# Mutational analysis of a nanobody against ATP synthase subunit E

The target was subunit E of the ATP synthase from Anaerococcus.

Target sequence: MLDLEAKISSFRKMVWDEEKEKSENELYSSTEENSKLIEDKKSNLENDLETSVRDRKTFAEMRKNENVSKKEFESKNSLYLYKQYLLDDLNNKIIEKLVTYTDSDEYKNNLESNIKKSIEELNLCSEAVIVGVREKDKDLLNFPNVEVIEDDYIGGYIISDLNHEFRYNYTFLNKLKDKKYEVGKKLNQLLESESFNESKN

Starting nanobody, numbered sequentially like the target: EVQLVESGGGLVQAGGSLGLSCSASGLYYNSISMGWYRQAPGKQREFVARIIGYRKTYYADTVKGRFTISRDNAKNTVYLQMNSLKPEDTAVYYCSSRDFYGETYWGQGTLVTVSS

Predicted starting complex, target first:
Amino acid sequence: MLDLEAKISSFRKMVWDEEKEKSENELYSSTEENSKLIEDKKSNLENDLETSVRDRKTFAEMRKNENVSKKEFESKNSLYLYKQYLLDDLNNKIIEKLVTYTDSDEYKNNLESNIKKSIEELNLCSEAVIVGVREKDKDLLNFPNVEVIEDDYIGGYIISDLNHEFRYNYTFLNKLKDKKYEVGKKLNQLLESESFNESKN
Amino acid sequence: EVQLVESGGGLVQAGGSLGLSCSASGLYYNSISMGWYRQAPGKQREFVARIIGYRKTYYADTVKGRFTISRDNAKNTVYLQMNSLKPEDTAVYYCSSRDFYGETYWGQGTLVTVSS
């Protein structure tokens, strides 16, 4: 069983590791190799968990930096509000880093090739699909059928058939949605079981 | 229940300024984005501005440099400052919000009329 310091360190690292997520988004678009890529992702996460015990000092420093905010919430009577503040802050920082990544040359230079790989792995051809991207990403592409998706998908692409009967969602919003529930669940467990103990330390 | 309530619409002369606000109420999850769309009579609803997270802003080309979107740090209120208004900006302005589950909420709209 992983201790609380390991879980908190893994939680922070998952939330703040945008470079790792950028690499995983590229690999995760492969359909036929998804089980191997998921196993590789799990191994990388397990390595991160192994280092989390060594991050106990970082957790204590995080708690110290939050002392002023915690006292204000306690004087206003709700640790619940403090938890919501932490979740909101973490989510918004992840969003800002993801949006910044979509302005990078790495994202721009790899977008078309990643889409081509995903189409090929779906056993489709470019003429048989509609590629959905943000408007600012549209000029980076040379596909026969491109549609614009809204900017609050953050980045990435959607591949759908010409009749919109199926779609494959490779957007950053979809990835963030999948992680948001897991992140909130882990933080909730850690705060309920360990923040009480940590305040005594 | 989530409700979006716009305010600040009205009649203004070309070259003038107008500020819109939108407050969200309800106990649903925090939104990932809030924004403004507009619809002129006989036209399709079009994107105006969006703020994603706390500070990442996007604007339609037709309003860039003239309009400014901002958001309260509590994330329940979004503002649209409209400067150098043109008759072409006349429309019903709708507030929007999208949450982390992909659900999109719309306000009832507020009319902005820019006279020449």

All structures and effects on binding reported here came from computation, and none was measured experimentally.

## The CDR loops along the target helices

With G53K/Y54H/R55K installed, the nanobody was predicted to be a far inferior binder to the starting design, which remained the parent sequence. In the original CDR2, Tyr54 rested on target Asn92, while Gly53 grazed target Asn92 and Ile95, and Arg55 grazed target Glu96. The mutant could not be placed reliably on the target. Lysine may have been too large for the space at position 53, but the three mutations were not separated.

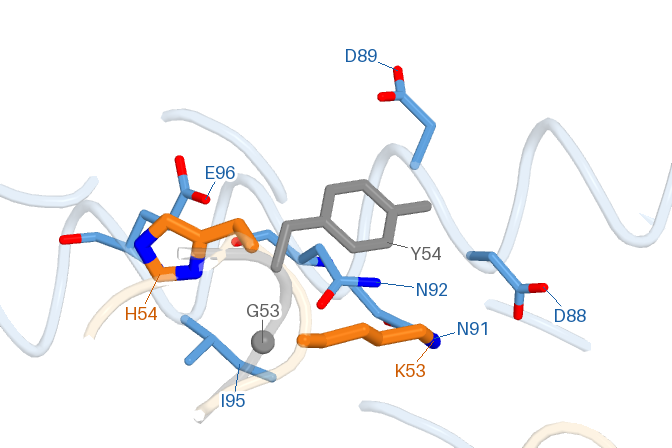
Y54H and G53K, with the mutant laid onto the earlier pose near target Asn92, Ile95 and Glu96; old side chains are gray, new ones orange and target residues blue. Only one of the repeated predictions is pictured each time, with dashes for its possible hydrogen bonds; the text goes by what most predictions agree on, which may be fewer bonds.

F100L, in CDR3, was computed to be neutral for binding and was not kept. Phe100 lay against target Asn91, Ile95, Leu176 and Lys180. Leucine retained the last two and reached target Lys177, suggesting that this surface accepted an aliphatic side chain about as well as an aromatic one.

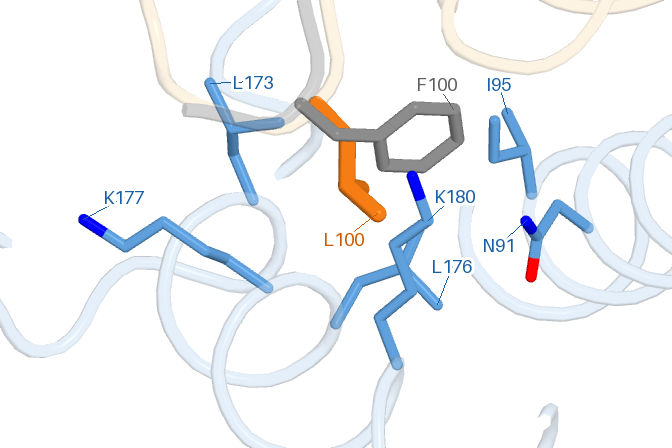
F100L beside target Asn91, Ile95, Leu176, Lys177 and Lys180.

The predicted affinity conferred by N30R roughly equalled that of the parent sequence. Asn30 in CDR1 had no persistent partner, and the longer arginine only brushed target Lys180, a residue of like charge. Asparagine was retained.

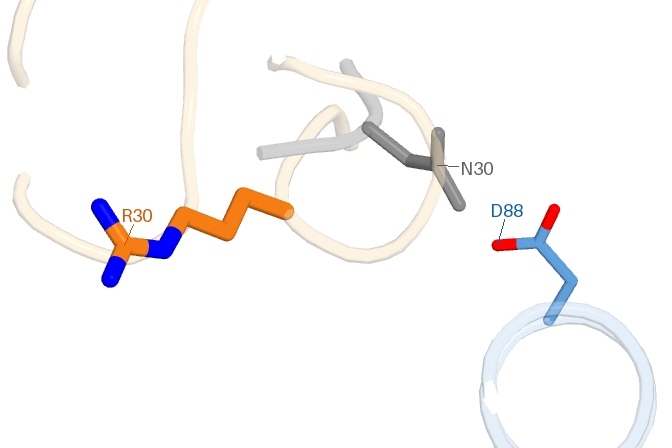
N30R near target Asp88.

Judged from the models, K56T was a gain for binding, and it entered the parent sequence. Both lysine and threonine at this CDR2 position leaned on target Val99, so the contacts did not explain the difference. A compact, branched side chain may have met the valine at a lower cost in flexibility.

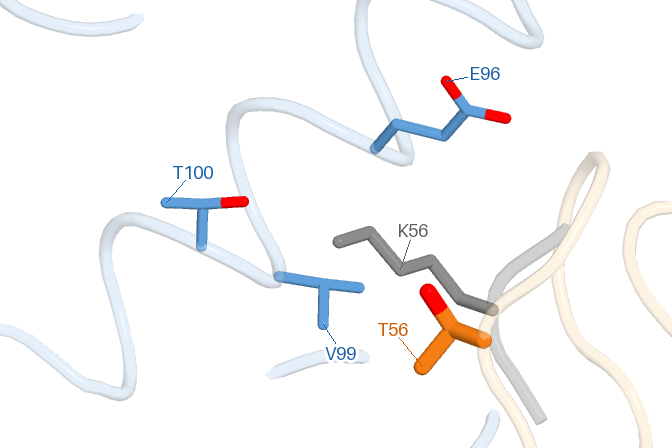
K56T beside target Glu96, Val99 and Thr100.

## The acidic target loop and the CDR1 contacts

With G102M, the nanobody was expected to bind more tightly, and the mutation was carried forward. Gly102 in CDR3 had made no lasting contact, whereas methionine reached target Glu150, Asp152, Tyr153 and Leu173. Elsewhere, binder Tyr29 gained a backbone hydrogen bond to target Asp88, and binder Arg50 lost its salt bridge to target Glu150. Covering the surface between the target's loop and helix probably outweighed such losses.

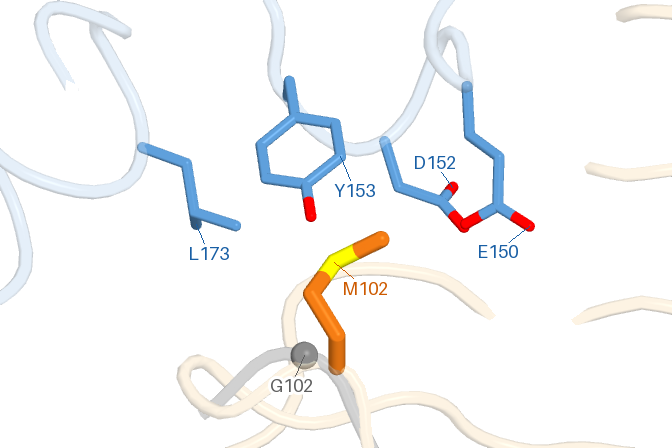
G102M among target Glu150, Asp152, Tyr153 and Leu173.

Carrying S31A/Y58L, the nanobody was modelled as an essentially equivalent binder, and neither mutation was kept. Ser31 in CDR1 had skimmed target Asn91. Ala31 formed a backbone hydrogen bond to target Asn92, but the bond between binder Tyr29 and target Asp88 disappeared. In CDR2, Leu58 lay on target Asp151 as tyrosine had, so the ring appeared dispensable.

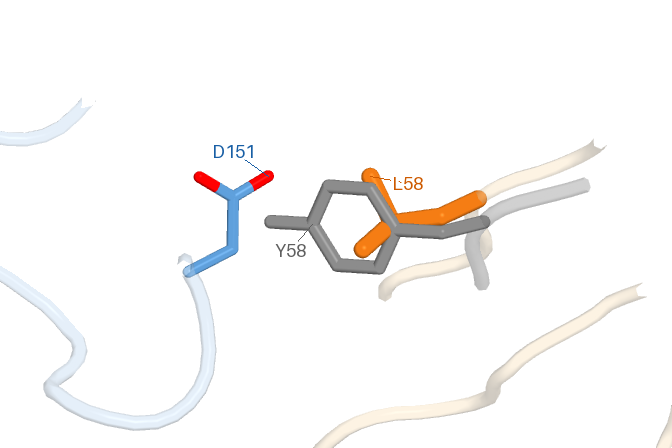
Y58L beside target Asp151.

Y29M was predicted to be neutral for binding and was set aside. Tyr29 in CDR1 had rested on target Leu87 and Lys180, with hydrogen bonds to Asp88 and the Lys180 backbone. Methionine only grazed target Gln84 and Asp88. A new salt bridge from binder Arg71 to target Asp88 may have compensated.

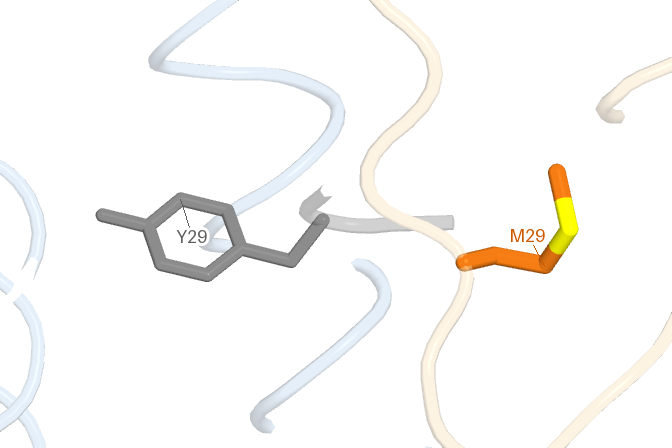
Y29M, with the old binder laid onto the new pose and no target residue close enough to draw.

The computed affinity conferred by I32E trailed far behind that of the parent sequence. Ile32 in CDR1 had sat against target Ile95, Asp152 and Leu173, and the glutamate mutant adopted no dependable pose. A carboxylate here would probably have to shed water between two hydrophobic residues while facing another negative charge.

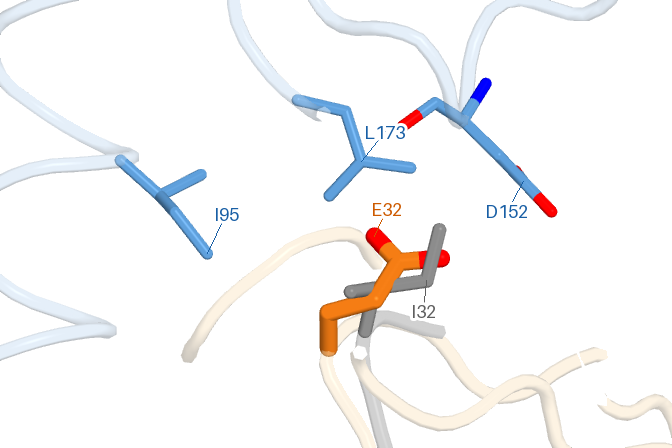
I32E with target Ile95, Asp152 and Leu173.

On the computed evidence, I32Q/S33D/Y54F was a large loss for binding, and no convincing complex emerged. In the parent sequence, Ile32 occupied its largely hydrophobic site, Ser33 hydrogen-bonded to target Asp152, and Tyr54 hydrogen-bonded to target Asp89. The mutations made the first position polar, set an acid opposite an acid and removed the tyrosine hydroxyl. Any of these could have contributed.

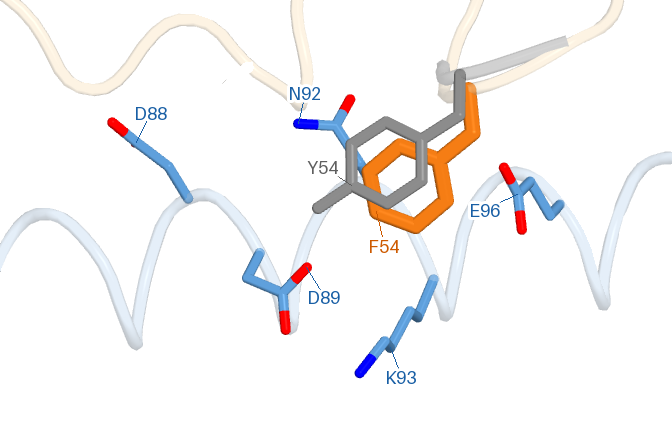
Y54F, with the mutant laid onto the earlier pose near target Asp89, Asn92, Lys93 and Glu96.

With Y28R/I32V/G53S, the nanobody was expected to bind less tightly, so the parent sequence stood. Arg28 lost the tyrosine's marginal contact with target Asp88, and Val32 kept target Ile95 and Leu173 but not Asp152. Ser53 added hydrogen bonds to target Glu96 and the Asn92 backbone. However, binder Tyr29 and Asn30 lost theirs to target Asp88 and Lys180, respectively, suggesting that the local gains came with a poorer fit of CDR1.

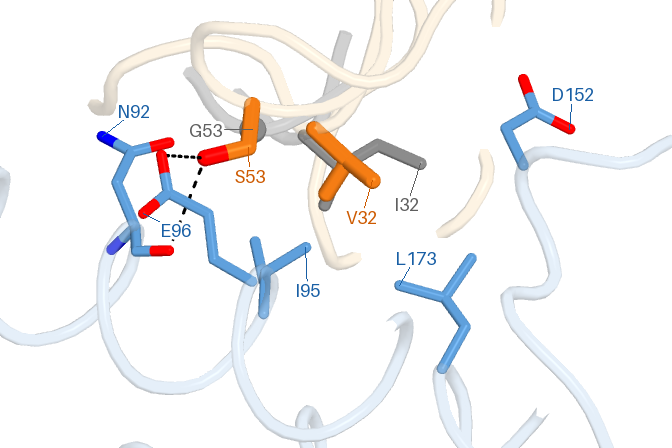
I32V and G53S near target Asn92, Ile95, Glu96, Asp152 and Leu173.

## CDR2 and CDR3 at the charged surfaces

With I32V/Y101D in place, the nanobody was predicted to be a superior binder, and both mutations joined the parent sequence. Val32 retained only target Leu173 among the isoleucine's partners. In CDR3, Tyr101 had merely lain against target Lys177, whereas aspartate formed a salt bridge with it. This charge pair was the likelier source of the gain, although neither mutation was tested alone.

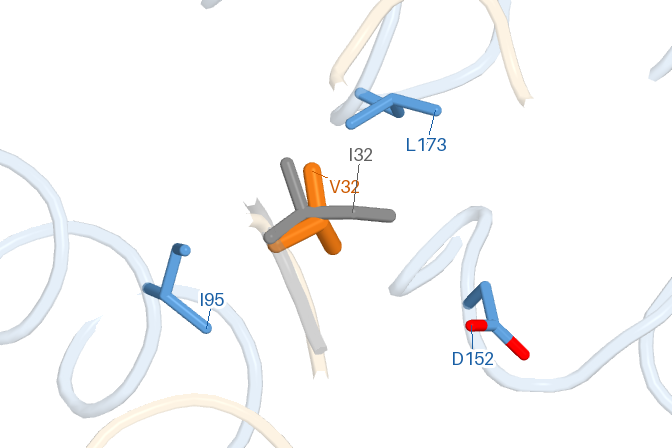
I32V beside target Ile95, Asp152 and Leu173.

S31I/I52L/E103R was neutral for modelled binding and was not adopted. Ile31, like serine, only skimmed target Asp88 and Asn92, and binder position 103 made no stable contact with either charge. In CDR2, Ile52 had touched target Asp151, while leucine lay against target Ile95 and Asp152. The exchange of partners brought no evident net benefit in this combination.

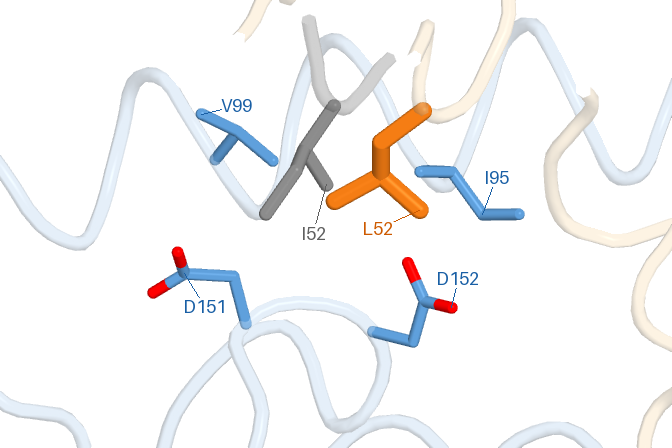
I52L among target Ile95, Val99, Asp151 and Asp152.

The predicted affinity conferred by M34L/I52L/M102R exceeded that of the parent sequence, and all three mutations were carried forward. Binder position 34 stayed out of contact, and Leu52 again met target Ile95 and Asp152. Arg102 preserved the methionine's packing against target Tyr153 and Leu173, while adding salt bridges to Glu150 and Asp152 and a hydrogen bond to Tyr153. Binder Arg50 also regained its salt bridge to target Glu150. Arginine plausibly suited this site by combining a long aliphatic stem with a positive tip, though its effect was not isolated.

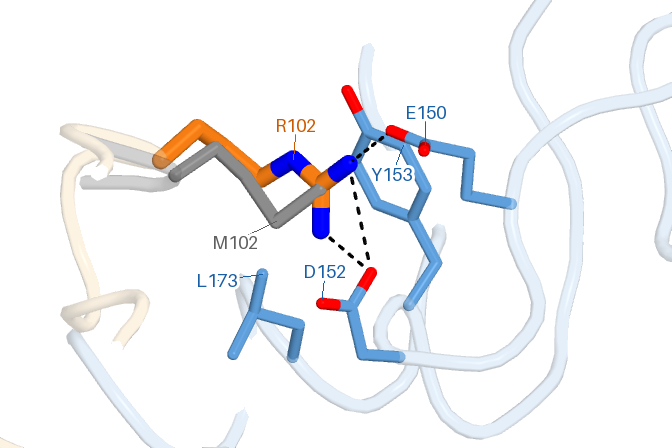
M102R among target Glu150, Asp152, Tyr153 and Leu173.

## The CDR1 edge and position 52 of CDR2

As modelled, Y29F/L52Y was a large loss for binding and was discarded. Phe29 kept the tyrosine's packing against target Leu87, Asn91 and Lys180, but exchanged hydrogen bonding with Lys180 for a backbone bond to target Asp88. Tyr52 stayed on target Ile95 and left Asp152 for Val99. Meanwhile, binder Ser33 lost its hydrogen bond to target Asp152, and binder Arg50 its salt bridge to target Glu150. The bulkier residue at 52 may have loosened the hold on the acidic loop, although a role for Y29F could not be excluded.

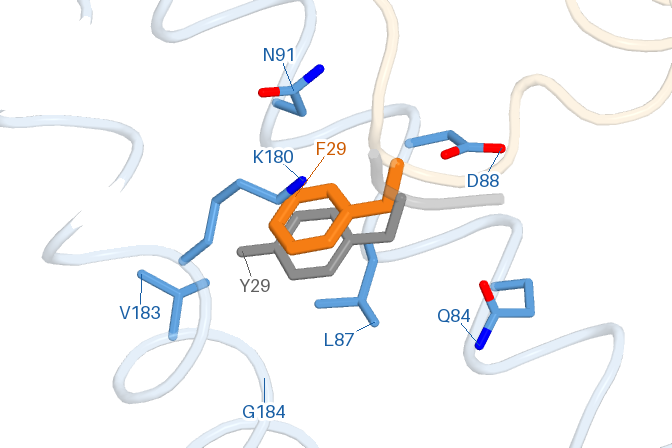
Y29F near target Leu87, Asp88, Asn91 and Lys180.

With Y29E, the nanobody was expected to bind about as tightly, and tyrosine was retained. Glutamate lay against target Gln84 and Leu87 and kept a backbone hydrogen bond to target Lys180, while binder Tyr28 gained contact with target Tyr85. As with methionine earlier, the ring at position 29 appeared replaceable despite its extensive contacts.

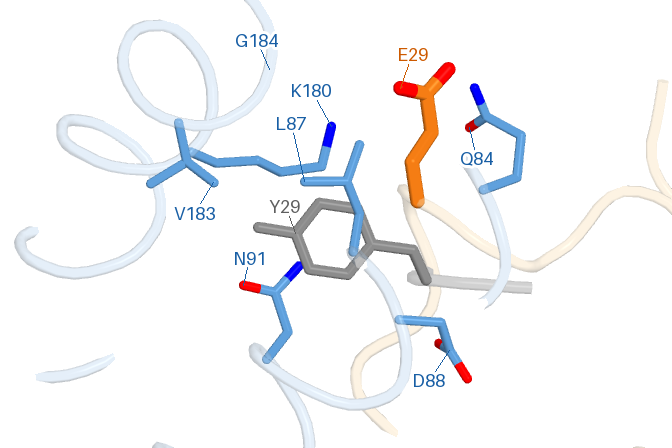
Y29E near target Gln84, Leu87, Asn91 and Lys180.

With Y28F installed, the nanobody was predicted to be a roughly equivalent binder, leaving the parent sequence unchanged. Tyr28 had rested on target Gln84, whereas phenylalanine only brushed target Asp88. Binder Tyr29 also lost a backbone hydrogen bond to target Lys180. The absence of a clear penalty suggested that this edge was tolerant.

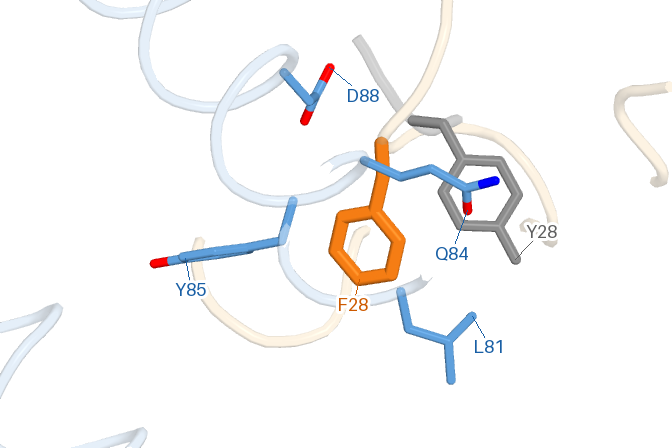
Y28F near target Leu81, Gln84, Tyr85 and Asp88.

## The interface as a whole

The best design carried I32V/M34L/I52L/K56T/Y101D/G102R. Its interface was modelled with confidence, and it was predicted to bind far better than the starting nanobody.

Final sequence: EVQLVESGGGLVQAGGSLGLSCSASGLYYNSVSLGWYRQAPGKQREFVARILGYRTTYYADTVKGRFTISRDNAKNTVYLQMNSLKPEDTAVYYCSSRDFDRETYWGQGTLVTVSS

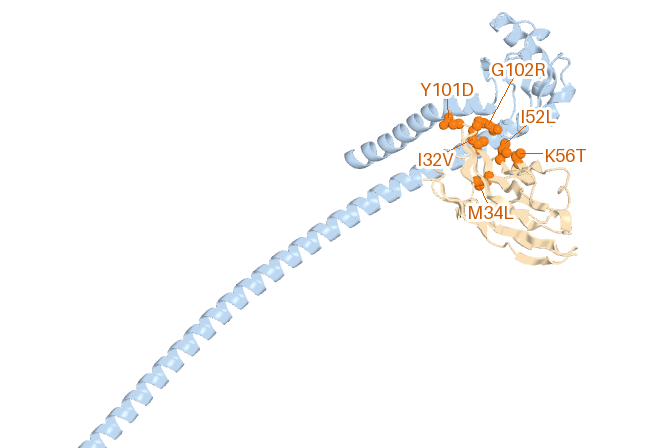
The whole final complex, with the target in pale blue, the binder in pale orange and side chains that differ from the start as orange spheres.

The predictions favored positive charge around the target's acidic loop, Glu150 to Asp152, supplied by binder Arg50, Arg98 and Arg102 and supported by a hydrogen bond from Ser33. Opposite target Lys177, they favored a design with an acid at binder position 101.

The preferred hydrophobic contacts came from a branched aliphatic residue at binder position 32 against target Leu173, leucine at 52 against target Ile95, and phenylalanine or leucine at 100 against target Leu176. In CDR2, threonine was favored over lysine at 56, beside target Glu96 and Val99, while Tyr54 hydrogen-bonded to target Asp89. Binder positions 28 to 31, 58 and 103 each tolerated at least one substitution without clear benefit.

The predictions argued most directly against an acid at binder position 32. On the weaker evidence of combined mutations, they also disfavored glutamine at 32, an acid at 33, an aromatic ring at 52, and replacement of Gly53 or Tyr54.